# Designing a minibinder for GALS2

The target is the GT92 domain of galactan beta-1,4-galactosyltransferase GALS2 from Arabidopsis thaliana.

Target sequence: DYLYCGSSLYGNLSPQRIREWIAYHVRFFGERSHFVLHDAGGITEEVFEVLKPWIELGRVTVHDIREQERFDGYYHNQFMVVNDCLHRYRFMAKWMFFFDVDEFIYVPAKSSISSVMVSLEEYSQFTIEQMPMSSQLCYDGDGPARTYRKWGFEKLAYRDVKKVPRRDRKYAVQPRNVFATGVHMSQHLQGKTYHRAEGKIRYFHYHGSISQRRE

Starting binder: SEIDRLERLVDRFPGVEVIDPFIEYFRKVRREVRSPQDKYVIQRMIKAMKMYKENGYPDEEIKEYLRMLVVFLRYVEEKERQ

The predicted pose of the binder on its target:
Amino acid sequence: DYLYCGSSLYGNLSPQRIREWIAYHVRFFGERSHFVLHDAGGITEEVFEVLKPWIELGRVTVHDIREQERFDGYYHNQFMVVNDCLHRYRFMAKWMFFFDVDEFIYVPAKSSISSVMVSLEEYSQFTIEQMPMSSQLCYDGDGPARTYRKWGFEKLAYRDVKKVPRRDRKYAVQPRNVFATGVHMSQHLQGKTYHRAEGKIRYFHYHGSISQRRE
Amino acid sequence: SEIDRLERLVDRFPGVEVIDPFIEYFRKVRREVRSPQDKYVIQRMIKAMKMYKENGYPDEEIKEYLRMLVVFLRYVEEKERQ
Repeated sequence: DYLYCGSSLYGNLSPQRIREWIAYHVRFFGERSHFVLHDAGGITEEVFEVLKPWIELGRVTVHDIREQERFDGYYHNQFMVVNDCLHRYRFMAKWMFFFDVDEFIYVPAKSSISSVMVSLEEYSQFTIEQMPMSSQLCYDGDGPARTYRKWGFEKLAYRDVKKVPRRDRKYAVQPRNVFATGVHMSQHLQGKTYHRAEGKIRYFHYHGSISQRRE
Repeated sequence: SEIDRLERLVDRFPGVEVIDPFIEYFRKVRREVRSPQDKYVIQRMIKAMKMYKENGYPDEEIKEYLRMLVVFLRYVEEKERQ
């Protein structure tokens, strides 16, 4: 069982991006996964309609935190959200994942999420390394061939950009081993932390559509 | 100390019977801690305890949670002493 819990949802969320994000991660994490979303004002009627089928299937839960957002602001809401999930859902999942709705988790092509998580079972927490999307894959002189425009992020996903600064501000925990948690990781747990989970599991940050290539 | 008393209660009684003493103490701690983040975490812990009691969670899970809360209380006590 996996539980998603990310930062609070605020601002002008794109229904299309949310649709893509939730569909991807439901498939990625499988049938034994659940998604907890904290609404700080970003779930408009259109976004709700995207989430509704998943809510009806029991795969998504939404908590309204708009009153608290007025009081605490973004940073405290993020801290609040991760601890709300940790304590409320402690017994519902073996692993909780903390990342944002514009980030996509992936594992190497020869692995599955289940095989990776078995390999990490001895740890109570691991941090997840970011794989940056590099604009250096933009092509010059190439026509708009189907192959080149088809899956921009897929082409970038084959790159190992070793020179990019280490970014491991997203993480997962086994909630039953964690007493309290924070924005970037828990400092209050029993057991071991595997930092950067290098080579096993990564995420990328997706800001726009594939058609928004660098010129 | 009151934290020691709560820990002994967890060892001696069914977890569901110990939740209300924990909530009462957590409300006191919430008022006394300086950190807004700690106040908020404590509030979530209180809500979780109520949920576990109201939804009939197994005794072993309630006790596991309460013992984790004892660890948290000791952490907060040390932090506030700084």

Every structure and binding outcome here comes from computation, not from measurement.

## Binder helices 3 and 4

Problem 1. Binder Met45, on helix 3, grazes target His87 and Phe179. On helix 4, Glu61 rests against target Phe91, and Met68 against target Asn177 and Phe179. With Met45Asn + Glu61Asp + Met68Phe, would you predict a stronger or weaker binder than the start?

Solution. Far stronger, by prediction, and this becomes the running best. Asn45 hydrogen-bonds to the backbone of target Phe179, Asp61 stays against target Phe91, and Phe68 spreads across target Arg176, Asn177, Val178, Phe179 and Gln190. The new bond and broader packing may both help, but this step cannot separate them.

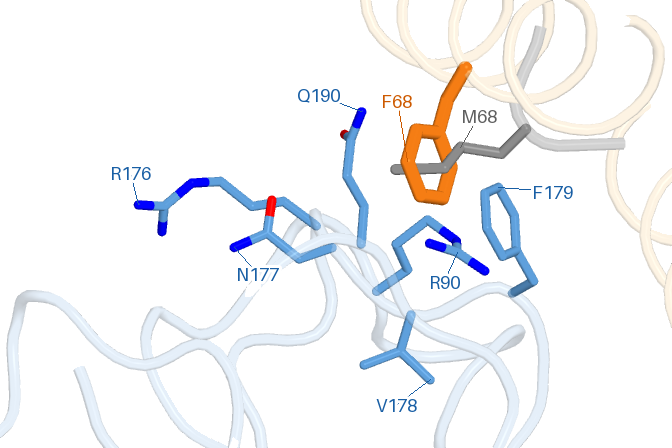
Met68Phe, with the old side chain gray, the new one orange, and target residues including Arg176, Phe179 and Gln190 blue. Only one of the repeated predictions is pictured each time, with dashes for its possible hydrogen bonds; only those that persist from model to model count as bonds in the text.

Problem 2. Binder Arg44, on helix 3, lies against target Asn83. Say plainly whether Arg44Leu helps or harms predicted binding.

Solution. It helps, and the edit is carried forward. Leu44 also touches target Asn83, so the contacts alone do not explain the gain. A nonpolar side chain may suit this spot near target Met80 and Ala180 better than a charge, which is costly to shield from water.

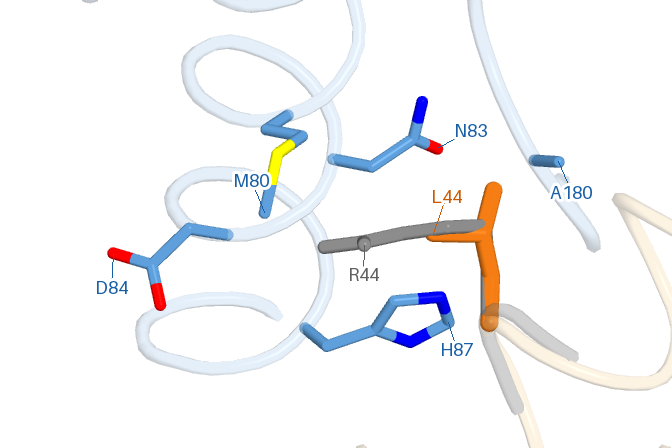
Arg44Leu beside target Met80, Asn83, His87 and Ala180.

Problem 3. Binder Met51, on helix 3, contacts target His87 and Arg88. Is Met51Tyr likely to gain or lose predicted affinity?

Solution. It is predicted to lose affinity, so Met51 stays. Tyr51 touches and hydrogen-bonds to target Arg88 but leaves target His87. The rigid ring perhaps fits less well than flexible methionine, despite new hydrogen bonds here and elsewhere.

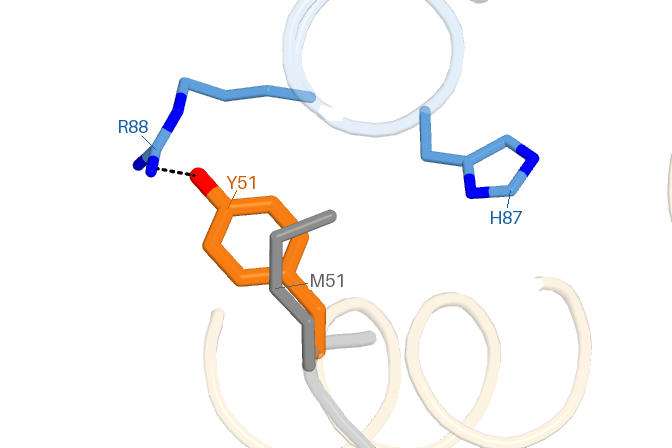
Met51Tyr with target His87 and Arg88.

Problem 4. Binder Asn45 bonds to the backbone of target Phe179, a residue that Phe72 on helix 4 also touches. Tyr57, in a binder loop, bonds to the backbone of target Arg88 and leans on target Phe91. How does Asn45Gln + Tyr57Asp + Phe72Met compare with the running best in predicted affinity?

Solution. It falls far short and is dropped. Gln45 keeps its backbone bond, Asp57 retains only target Phe91, and Met72 shifts to target Leu189. Removing both aromatic rings may weaken the packing, and the new charge may be poorly placed, but no single edit can be blamed.

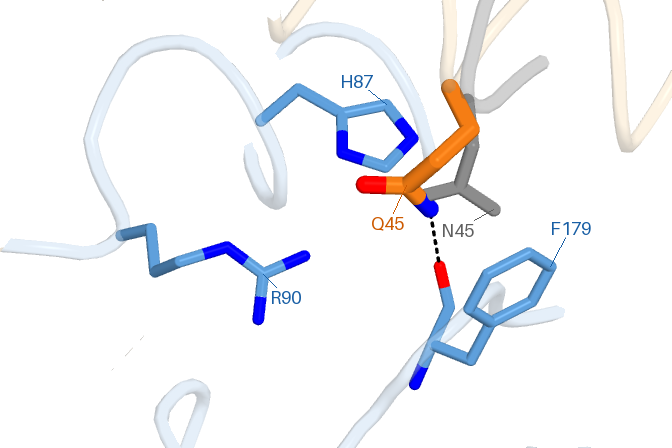
Asn45Gln with target His87, Arg90 and Phe179.

## Around target His188 and His87

Problem 5. Binder Gln37, on helix 3, only brushes target His188, while binder Tyr75, on helix 4, has no lasting target contact. Relative to the running best, is Gln37Glu + Tyr75Arg modelled as a tighter or looser binder?

Solution. Tighter, and both edits are kept. Glu37 touches and hydrogen-bonds to target His188. Arg75 lies against target Phe179 and bonds to the backbone of target Leu189. A carboxylate can accept a hydrogen bond from histidine, and arginine can donate one to a backbone carbonyl, so either edit could contribute.

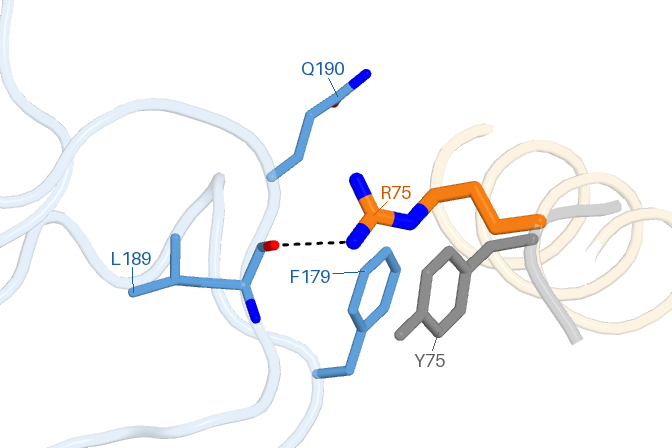
Tyr75Arg with target Phe179, Leu189 and Gln190.

Problem 6. Binder Ala48, on helix 3, sits against target His87. If Ala48Asn were made, would you expect a stronger or weaker binder?

Solution. Weaker, in the prediction, so Ala48 remains. Asn48 keeps the contact and adds a hydrogen bond to target His87, while binder Leu44 loses target Phe79. The larger side chain may nudge the helix out of a close fit.

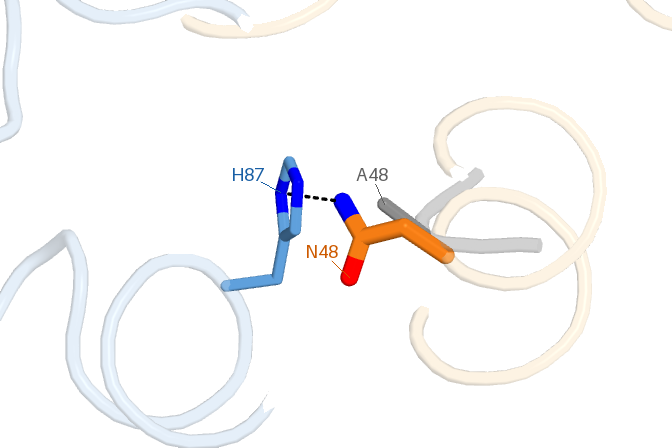
Ala48Asn beside target His87.

## Along the target helix bearing Phe79

Problem 7. Binder Leu44 touches target Phe79 and Asn83. Does Leu44Met help or harm predicted binding?

Solution. Neither, really, and Leu44 stays. Met44 meets target Met80 and Asn83. With leucine and methionine comparable and arginine poorer, nonpolar character seems to matter more here than exact shape.

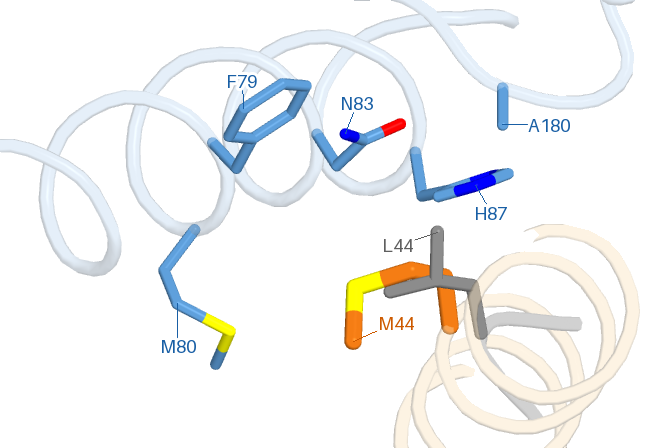
Leu44Met with target Phe79, Met80 and Asn83.

Problem 8. Binder Glu37 touches and hydrogen-bonds to target His188. Assess whether Glu37Tyr is expected to gain or lose affinity.

Solution. It is expected to lose affinity and is set aside. Tyr37 lies against target Phe79 and His188 without the hydrogen bond. The added packing apparently does not replace that polar interaction.

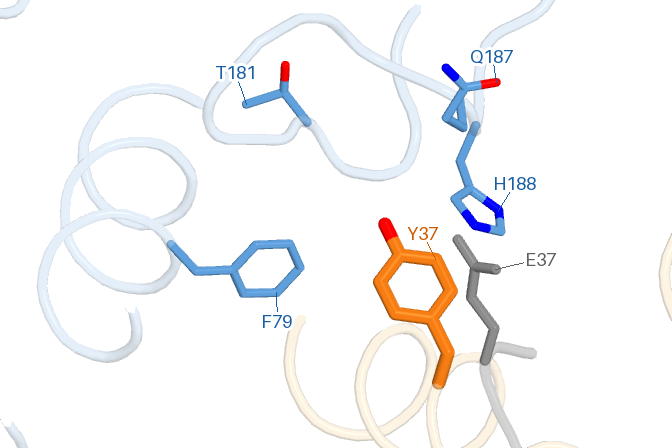
Glu37Tyr near target Phe79 and His188.

## The target loops bearing Phe91 and Phe179

Problem 9. Binder Asp20, on helix 2, makes no stable target contact. Binder Asp61 touches target Phe91, and Phe68 covers target Arg176 through Phe179, plus Gln190. How does Asp20Glu + Asp61Tyr + Phe68Leu compare with the running best in computed affinity?

Solution. It matches closely, and the running best stands. Glu20 likewise has no stable target partner, Tyr61 still touches target Phe91, and Leu68 gives up only target Arg176. Binder positions 61 and 68 look tolerant, although opposing effects could cancel.

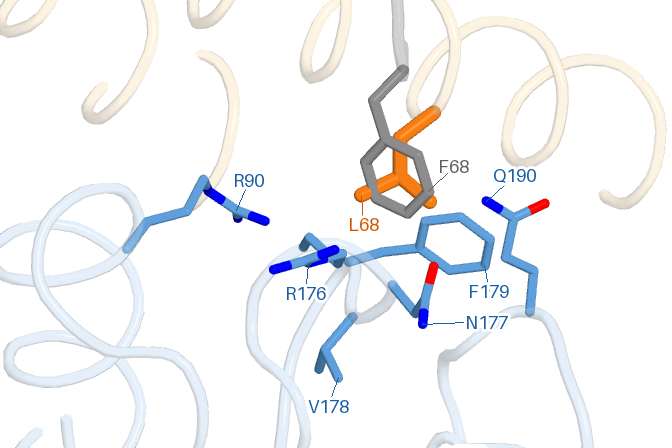
Phe68Leu with target Arg176, Val178 and Phe179.

Problem 10. Binder Glu37 bonds to target His188, while binder Phe68 and Phe72 share target Phe179. Is Glu37Gln + Phe68Leu + Phe72Leu predicted to bind more tightly or more loosely than the running best?

Solution. Neither; predicted affinity is about the same, and nothing is carried forward. Gln37 bonds to target His188, and both leucines reach target Phe179. This suggests that the bond needs no charge and that aliphatic side chains can supply the packing.

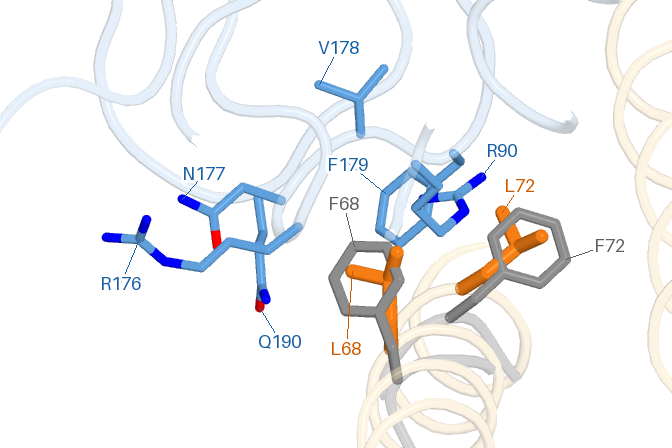
Phe68Leu + Phe72Leu with target Asn177, Phe179 and Gln190.

Problem 11. Binder Val41, on helix 3, touches target Ala180 and His188. Binder Tyr57 engages target Arg88 and Phe91, and Phe72 meets target Phe179. Would you predict Val41Met + Tyr57Glu + Phe72Tyr to be a stronger or weaker binder?

Solution. Weaker, as modelled, so the edits are dropped. Met41 keeps valine's partners, while Glu57 loses the backbone bond to target Arg88. Tyr72 bonds to target His188, and binder Glu37 loses hold of that histidine. Competition for it, or an acid at binder position 57 as in step 4, could explain the loss.

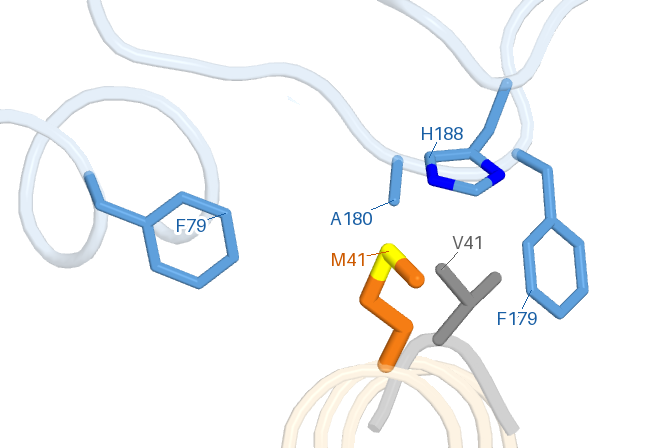
Val41Met with target Phe179, Ala180 and His188.

Problem 12. Binder Tyr57 again starts with target Arg88 and Phe91 as partners, and Phe72 with target Phe179. Say whether Tyr57Arg + Phe72Gln helps or harms predicted binding.

Solution. Neither, really; the running best is unchanged. Arg57 keeps target Phe91 without the backbone bond, and Gln72 keeps target Phe179 while bonding to target Gln190. Losing tyrosine's bond therefore seems survivable, which makes negative charge a likelier suspect in steps 4 and 11, although Gln72 could be compensating.

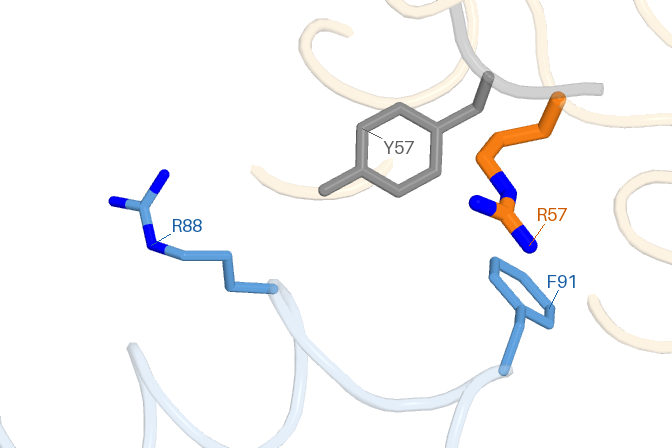
Tyr57Arg with target Arg88 and Phe91.

Problem 13. Binder Phe68 spans target Arg176 through Phe179, plus Gln190. Is Phe68Leu alone expected to gain or lose affinity?

Solution. Likely neither; predicted affinity holds, and Phe68 stays. Leu68 retains target Asn177, Phe179 and Gln190, while binder Glu64 forms a salt bridge with target Arg176. The smaller nonpolar side chain appears to cover enough of the loop.

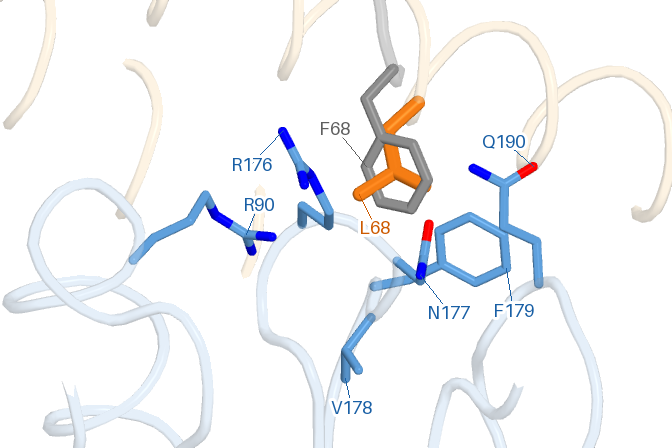
Phe68Leu with target Arg176, Asn177, Phe179 and Gln190.

Problem 14. Binder Arg31, on helix 2, has no persistent target contact, and Phe68 lies across the target's Phe179 loop. How does Arg31Lys + Phe68Leu compare with the running best in predicted affinity?

Solution. It is a close match and is not kept. Lys31 also lacks a lasting target contact, and Leu68 has the same partners as in step 13. Exchanging positive side chains outside the interface probably changes little.

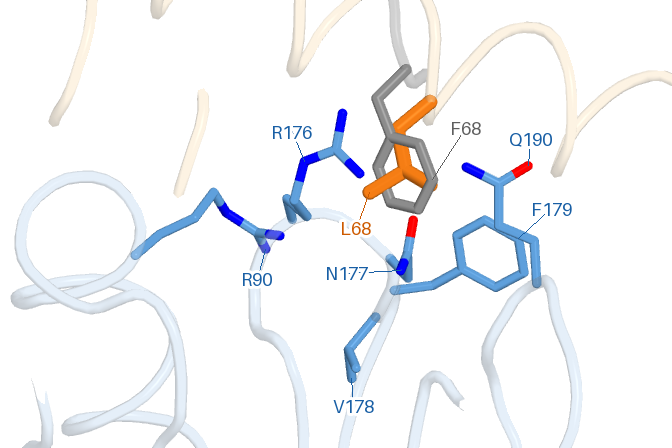
Phe68Leu beside target Asn177, Phe179 and Gln190.

## What this target wants from a binder

The best design overall comes from step 5 and carries Gln37Glu + Arg44Leu + Met45Asn + Glu61Asp + Met68Phe + Tyr75Arg. It is predicted to bind far better than the start, and its interface is modelled with confidence.

Final binder: SEIDRLERLVDRFPGVEVIDPFIEYFRKVRREVRSPEDKYVIQLNIKAMKMYKENGYPDEDIKEYLRFLVVFLRRVEEKERQ

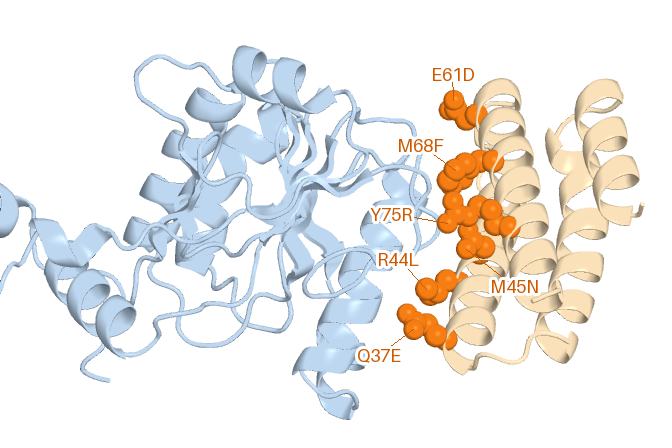
The whole final complex, with the target pale blue, the binder pale orange, and side chains that differ from the start as orange spheres.

On binder helix 3, the predictions favor Glu or Gln at 37 to bond with target His188, Leu or Met at 44 against target Asn83, small Ala48 against target His87, and flexible Met51 beside target Arg88. Binder Asn45 bonds to the backbone of target Phe179, though its contribution is never isolated.

On helix 4, they favor packing around target Phe179, with Phe or Leu at binder position 68 and Phe at 72, where Leu and Gln also pass alongside other edits. Binder Arg75, favored together with Glu37, adds a bond to the backbone of target Leu189. Binder Tyr52, Tyr57, Asp61 and Tyr65 gather around target Phe91.

The predictions disfavor Tyr at binder positions 37 and 51, Arg at 44 and Asn at 48. Acids at 57 are suspect, but appear only in combined edits. An extra hydrogen bond does not ensure better predicted binding, so keep the existing fit in view when adding one.